# Side-chain changes in a minibinder against a Pseudomonas TetR/AcrR family regulator

The target was a TetR/AcrR family transcriptional regulator from Pseudomonas.

Target sequence: MRVLTDAKRDAIIDAAAQVFQEDGFEAASMAAIAARVGGSKSTLYRYYNSKEALFVAVSSKAAKSQLLPSLEKLLATEDKDLSTVLTAFGKATLSVVASEAMIKTLRTVISESGRSDIGMLFHEAGPRIAFKLLADFFSVHMDAGSMRRADPDIVTRHLIALFDSETVFPRLMGIRDALTADEIDSAVERAVETFVRGYSV

Starting binder sequence: GEEEKQAALRLLERVFQINKARIRSYFGDLLPRLKADPRSTPETIKAAREGFAKSKIALFEETNDIRMAIKRA

The predicted pose of the binder on its target:
Amino acid sequence: MRVLTDAKRDAIIDAAAQVFQEDGFEAASMAAIAARVGGSKSTLYRYYNSKEALFVAVSSKAAKSQLLPSLEKLLATEDKDLSTVLTAFGKATLSVVASEAMIKTLRTVISESGRSDIGMLFHEAGPRIAFKLLADFFSVHMDAGSMRRADPDIVTRHLIALFDSETVFPRLMGIRDALTADEIDSAVERAVETFVRGYSV
Amino acid sequence: GEEEKQAALRLLERVFQINKARIRSYFGDLLPRLKADPRSTPETIKAAREGFAKSKIALFEETNDIRMAIKRA
């Protein structure tokens, strides 16, 4: 009798990461991943019902470990100056999101989104939670009077769109190669300056 | 069925809002008491704020996990 365990899930994720790295997403198969972990396809399907779900799990685990600390720091800060806290958050976040590894992941998700639900799976695995936590952060600031009132979900989308406009989007489109730390820092500073002007009291 | 899924999602949203309010209430009581206590250090207050942030993140993550499980059922 087989029981789902965190240890087995982690082993599957590690094997999948290796196979995706070696073969790429298109050539990777559930059979190859099962062989790598040393189990059956049947066992693998108990944990992940598709290659898409597994790719998202692999990508999300890596992204979460790199992005969660900056979000936690934002949520724990005592500094009430939005410009300062959002600039620090943006610099830390974009250094990861605009990285080569993350851009490659995002391109894979986008390229497959027209033929599967991989985009929704990806969103549900991390971005949705982050957006809801940011929306709550903004709601707290609005209640405290440090931001003008607006729909916190929309406010969050505006901030992320501004962060992405000079960085993630040109990278995804192949218009830009990798960004330097100075380029990321400057883009964040411009994004936050615009955002704060739009949402100040 | 679909009706049962939607009812479960509505219940989950209500439970989420209750738990979010409980976390806010607990730390809303705790933080002023720590700040007023002369034995408190900046490190103690920082640890409490970090605990509040971690509690909120855990609630949002757990709620999303349950939501996904309901939608997949």

All structures, and the effect of each change on binding, were computed rather than measured.

## Candidate 1: R49V/A53M/I57L/N64E

R49V/A53M/I57L/N64E made predicted binding much weaker. In the starting binder, R49 had paired with target E78, A53 and I57 had rested against target L75, and N64 had hydrogen-bonded to the backbone of target E124. The candidate could not be placed reliably, so its new contacts were unknown. The starting sequence remained the working design.

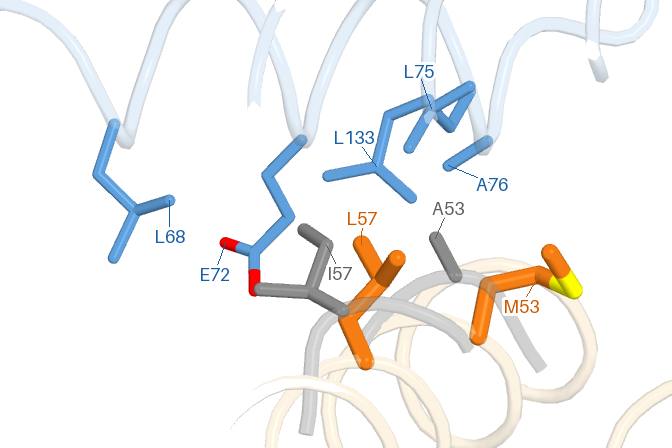
I57L and A53M laid onto the earlier pose near target L68, E72, L75, A76 and L133, with old side chains gray, new ones orange and target residues blue. In every panel, a dashed line is a polar contact in that particular model; the text goes by what most predictions agree on, which may be fewer bonds.

## Candidate 2: E61F/D65N/R67W/M68R

In the model, E61F/D65N/R67W/M68R rendered the binder far less sticky toward the target. Binder E61 and R67 had formed salt bridges with target K64 and E124, respectively. F61 instead lay against target K64, L68 and I129, and W67 against target E124 and R128. The added packing may not have repaid the lost charge pairs, but no single change could be blamed, and none was kept.

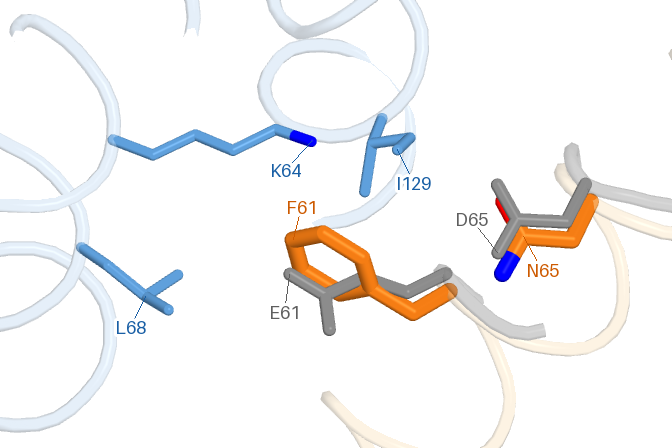
E61F and D65N with target K64, L68 and I129.

## Candidate 3: K54Y/I57Y/R67Q

The takeaway for K54Y/I57Y/R67Q was that computed binding deteriorated sharply. Binder I57 had sat among target L68, L75 and L133, where a larger, more polar tyrosine might fit poorly. No dependable complex emerged to test that inference, and the candidate was dropped.

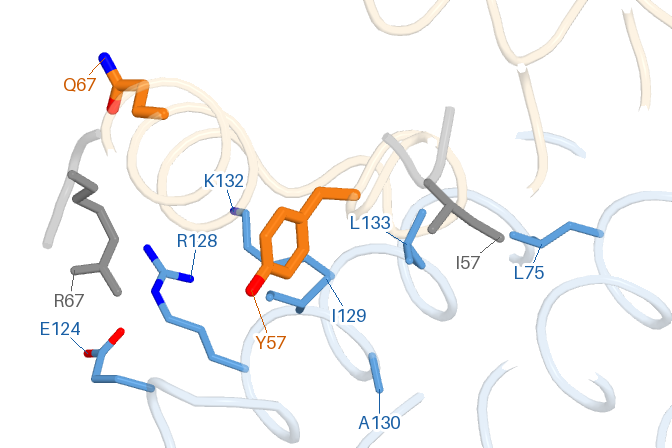
I57Y and R67Q laid onto the earlier pose near target L75, E124, R128, I129 and L133.

## Candidate 4: E61I

E61I made predicted binding stronger. Binder position 61, on the second helix, gave up its salt bridge with target K64 but stayed against target I129, while binder I57 lost touch with target L68. A branched hydrocarbon plausibly suited this nonpolar neighborhood better than a carboxylate, which is costly to withdraw from water. This candidate became the working design.

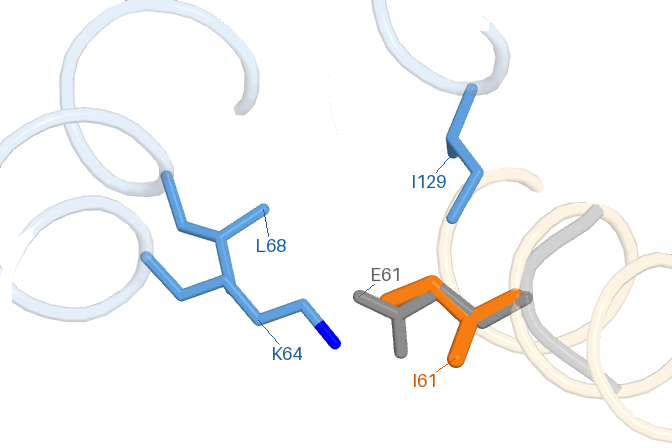
E61I with target K64, L68 and I129.

## Candidate 5: R24H/G28A/R67W

As modelled, R24H/G28A/R67W rendered the binder stickier. Binder R67 had paired with target E124 but also stood near the positive target R128. W67 lay against both, presumably relieving that repulsion. Binder R72 gained a salt bridge with target E124, and binder R49 a hydrogen bond to the backbone of target T77. On the first helix, H24 only grazed the target, while A28 made no lasting contact but may have steadied the helix. All three changes were carried forward.

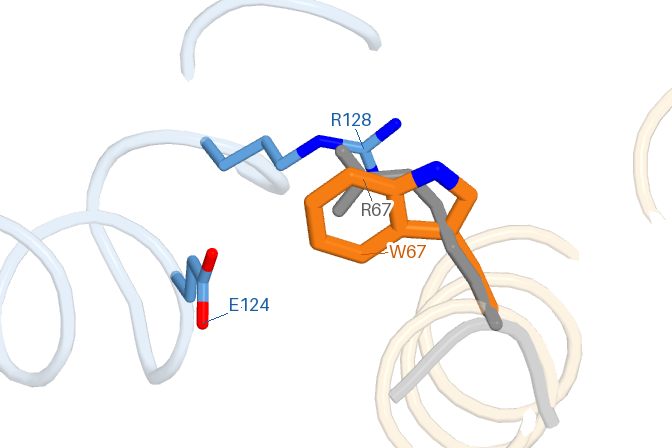
R67W with target E124 and R128.

## Candidate 6: R22G/P32A/F60V

For R22G/P32A/F60V, the finding was a steep fall in predicted binding. Binder R22 and P32 had lacked stable target contacts, whereas F60 had covered target K132, L133 and D136. Valine may have been too small for that surface, and glycine may have loosened the first helix. The candidate yielded no reliable placement and was set aside.

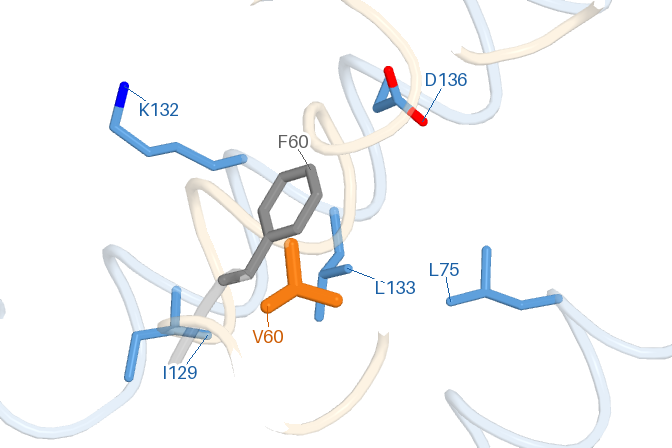
F60V laid onto the earlier pose near target L75, I129, K132, L133 and D136.

## Candidate 7: A53V/K56R/N64D/W67Y

A53V/K56R/N64D/W67Y was predicted to make binding much weaker. Binder R56 and D64 gained salt bridges with target E78 and R128, respectively. However, D64 lacked the hydrogen bond that the asparagine had made to the backbone of target E124, and Y67 did not retain the tryptophan's contacts. The new charge pairs apparently failed to compensate, and the working design stood.

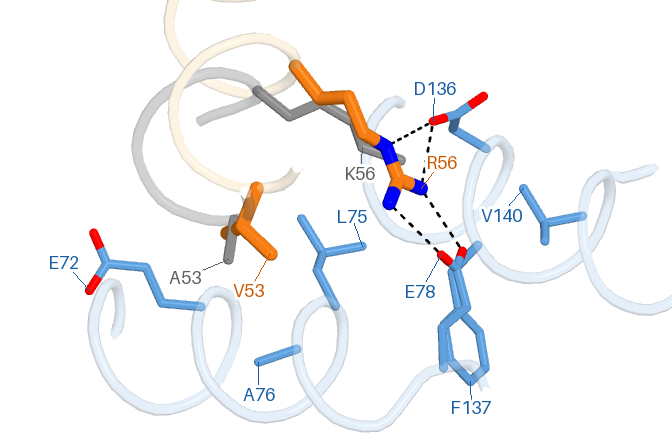
A53V and K56R with target E72, L75, A76, E78 and D136.

## Candidate 8: R49H/W67E/R72Y

R49H/W67E/R72Y left the modelled binder far less sticky. Binder H49 still touched target A76 but no longer reached T77 or E78. Binder E67 replaced aromatic packing with a salt bridge to target R128, while binder K20, K35 and K54 lost their salt bridges. These scattered losses probably outweighed the gain, and the changes were discarded.

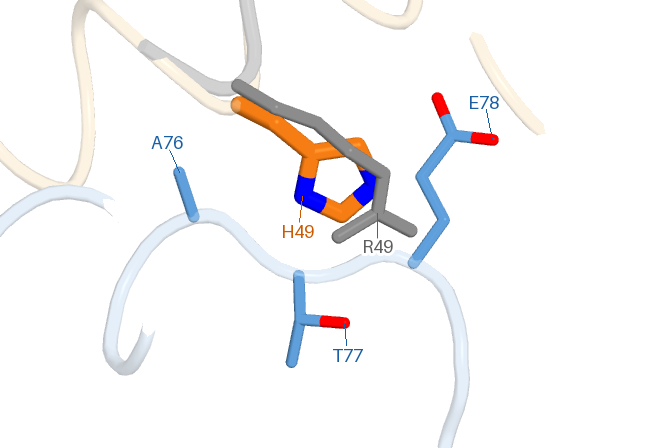
R49H with target A76, T77 and E78.

## Candidate 9: K20S/R49N/I57S

The upshot of K20S/R49N/I57S was that expected binding deteriorated greatly. Binder K20 had paired with target D136, R49 had held the target's T77–E78 loop, and I57 had nestled among target L71, L75 and L133. Short polar side chains seemed unlikely to fill those roles, although no trustworthy complex was obtained. Nothing was retained.

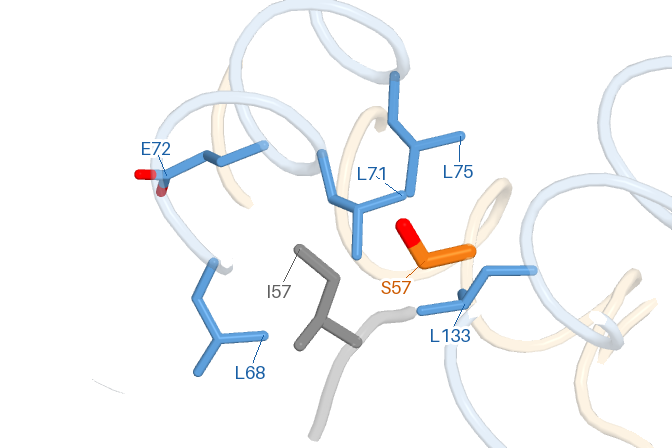
I57S laid onto the earlier pose near target L68, L71, E72, L75 and L133.

## Candidate 10: K56L

K56L made computed binding much weaker. Binder position 56 exchanged a salt bridge with target D136 for nonpolar contact with target L133. Binder K20 also lost its bridge to D136, suggesting that this acid was left short of polar partners. New salt bridges from binder E13 to target R128 and K132 evidently did not suffice, and the candidate was rejected.

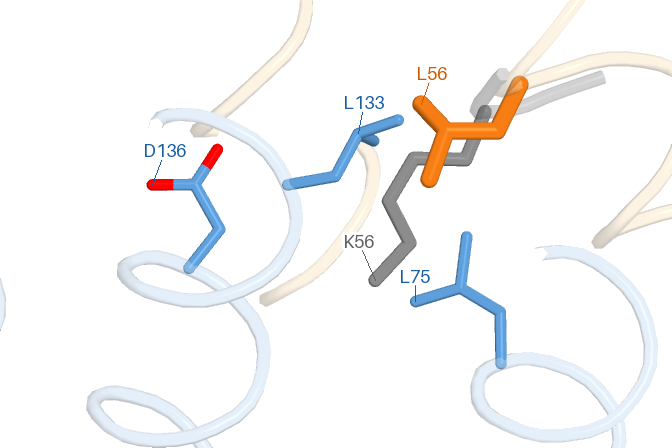
K56L with target L75, L133 and D136.

## Candidate 11: L11E/E50Q/K56L/R72H

By prediction, L11E/E50Q/K56L/R72H rendered the binder stickier toward the target. Binder L56 again lacked the salt bridge to target D136, but this time binder K20 kept its own and binder H24 added a hydrogen bond. Binder H72 hydrogen-bonded to target E124 in place of a salt bridge, Q50 only brushed the target, and E11 had no persistent contact. Keeping D136 partnered may have made the leucine tolerable, though the contacts did not reveal which companion change was responsible. All four entered the working design.

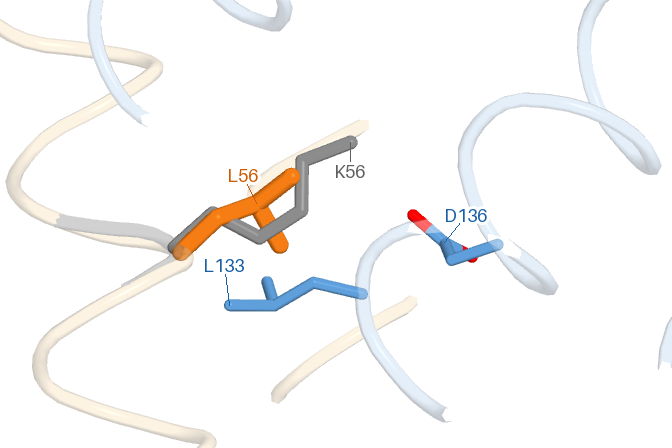
K56L with target L133 and D136.

## Candidate 12: H24I/K46T/R49K/K71G

The result for H24I/K46T/R49K/K71G was that predicted binding declined. Binder I24 lost the hydrogen bond to target D136, and G71 the salt bridge to target E124. Binder K49 paired with target E78 but lacked arginine's bond to the T77 backbone. The loss of polar anchors was a plausible cause, and the changes were not kept.

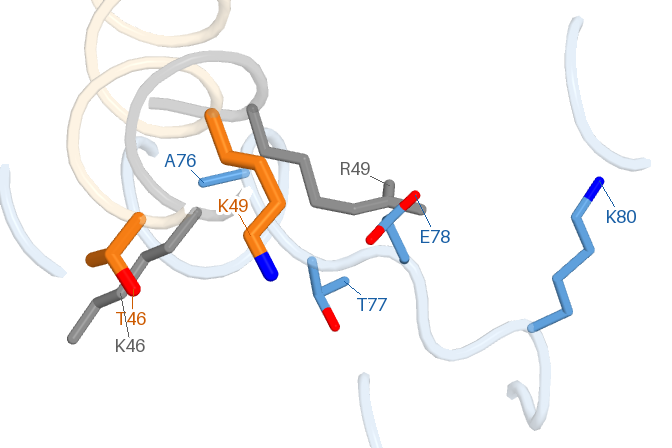
R49K and K46T with target A76, T77, E78 and K80.

## Candidate 13: K20L/F60P/I61V/H72F

K20L/F60P/I61V/H72F made modelled binding far weaker. Binder P60 lost the phenylalanine's contacts and probably distorted the second helix, L20 could not pair with target D136, and V61 no longer reached target L68. Binder F72 met a different patch, including target Y48, V56 and L121, which suggested a shifted pose. The working design was unchanged.

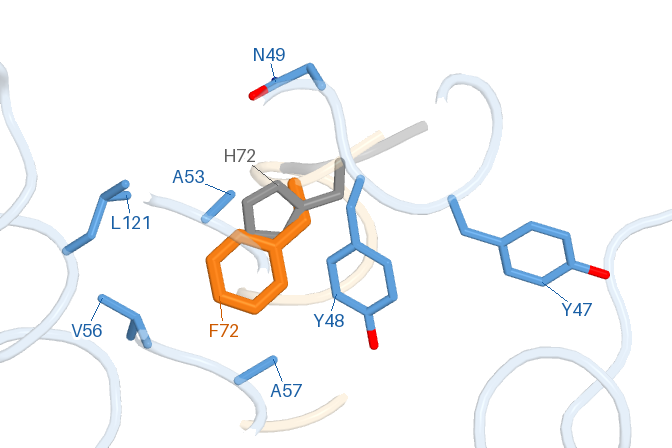
H72F, with the old binder laid onto the new pose, near target Y48, N49, A53, V56, A57 and L121.

## Candidate 14: K20N/I57L/M68L

In the calculation, K20N/I57L/M68L rendered the binder much less sticky. Binder L57 touched target L68, L71 and E72 but missed L75 and L133, which isoleucine had reached. Target D136 also lost its salt bridge from binder position 20 and its hydrogen bond from binder H24. Either the altered branching or the polar losses could have mattered, and the candidate was dropped.

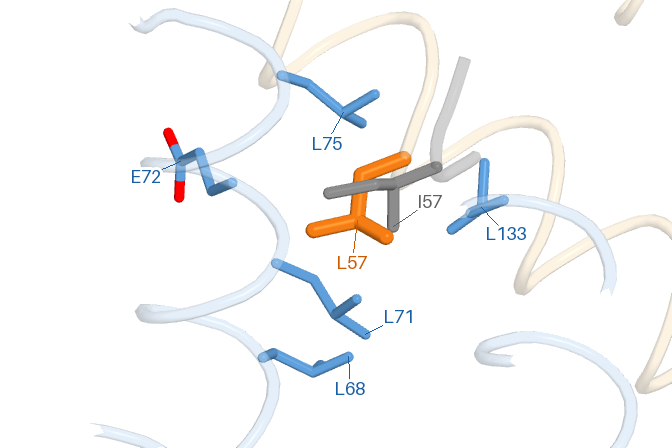
I57L with target L68, L71, E72, L75 and L133.

## Candidate 15: H24K/K46H/Q50W/M68F

The takeaway for H24K/K46H/Q50W/M68F was that computed binding worsened. Binder K24 paired with target D136, W50 spread over target E72, K73 and A76, and F68 reached target L121. Against these gains, binder R49 lost its hydrogen bond to the backbone of target T77. The contacts did not readily explain the decline, and the changes were not adopted.

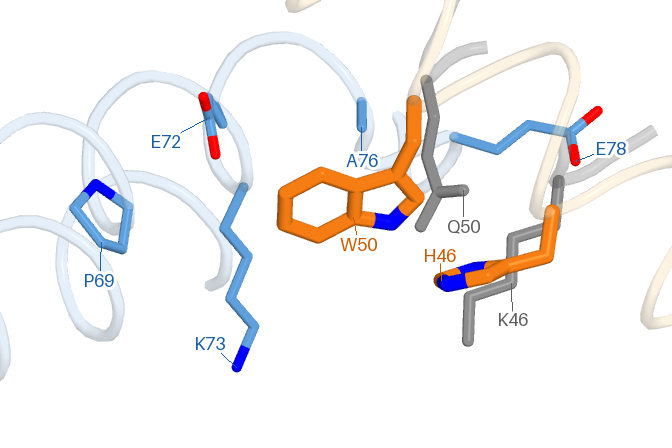
Q50W and K46H with target P69, E72, K73, A76 and E78.

## Candidate 16: H24Y

H24Y made predicted binding essentially no different. Binder Y24 preserved the hydrogen bond to target D136 and added packing against target D136 and V140. The extra surface apparently contributed little, and the working design kept histidine.

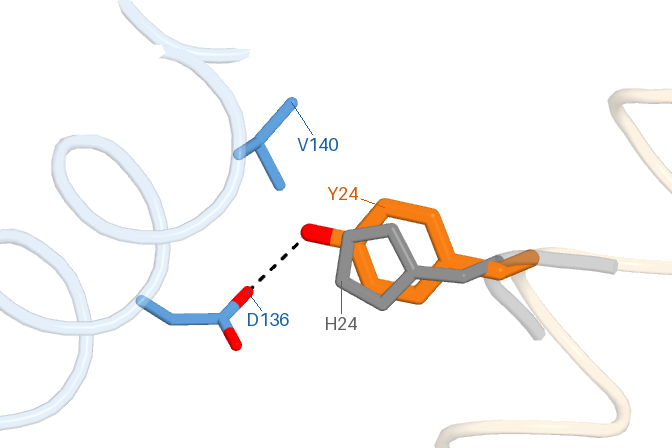
H24Y with target D136 and V140.

## Final design: L11E/R24H/G28A/E50Q/K56L/E61I/R67W/R72H

Candidate 11, which included the changes from candidates 4 and 5, was the best overall. It was predicted to bind far better than the starting design, through a confidently modelled interface.

Final binder sequence: GEEEKQAALRELERVFQINKARIHSYFADLLPRLKADPRSTPETIKAARQGFAKSLIALFIETNDIWMAIKHA

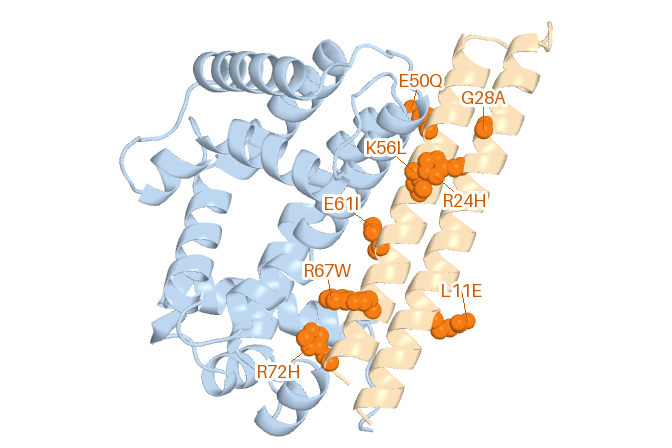
The whole final complex, with the target pale blue, the binder pale orange and side chains that differ from the start as orange spheres.

## What the predictions favored

The predictions favored a nonpolar face on the binder's second helix, with A53, I57, F60 and I61 covering target L68, L71, L75, I129 and L133. Isoleucine in place of glutamate at 61 was the only gain isolated by a single change, and the other preferences on this face were inferred from grouped changes.

Around that core, the favored design gave target acids polar partners: binder K20 and H24 (or tyrosine) for D136, K54 for E72, and K71 and H72 for E124. Binder R49 and N64 hydrogen-bonded to the target backbone, and W67 offered a broad, uncharged ring to target R128.

The predictions argued against combinations that replaced binder I57, F60, R49 or N64, put proline in the contact helix, or stripped polar partners from target D136. Extra salt bridges or aromatic bulk did not guarantee better predicted binding, and removing the lysine at binder position 56 was tolerated only in a design where other side chains still engaged that aspartate.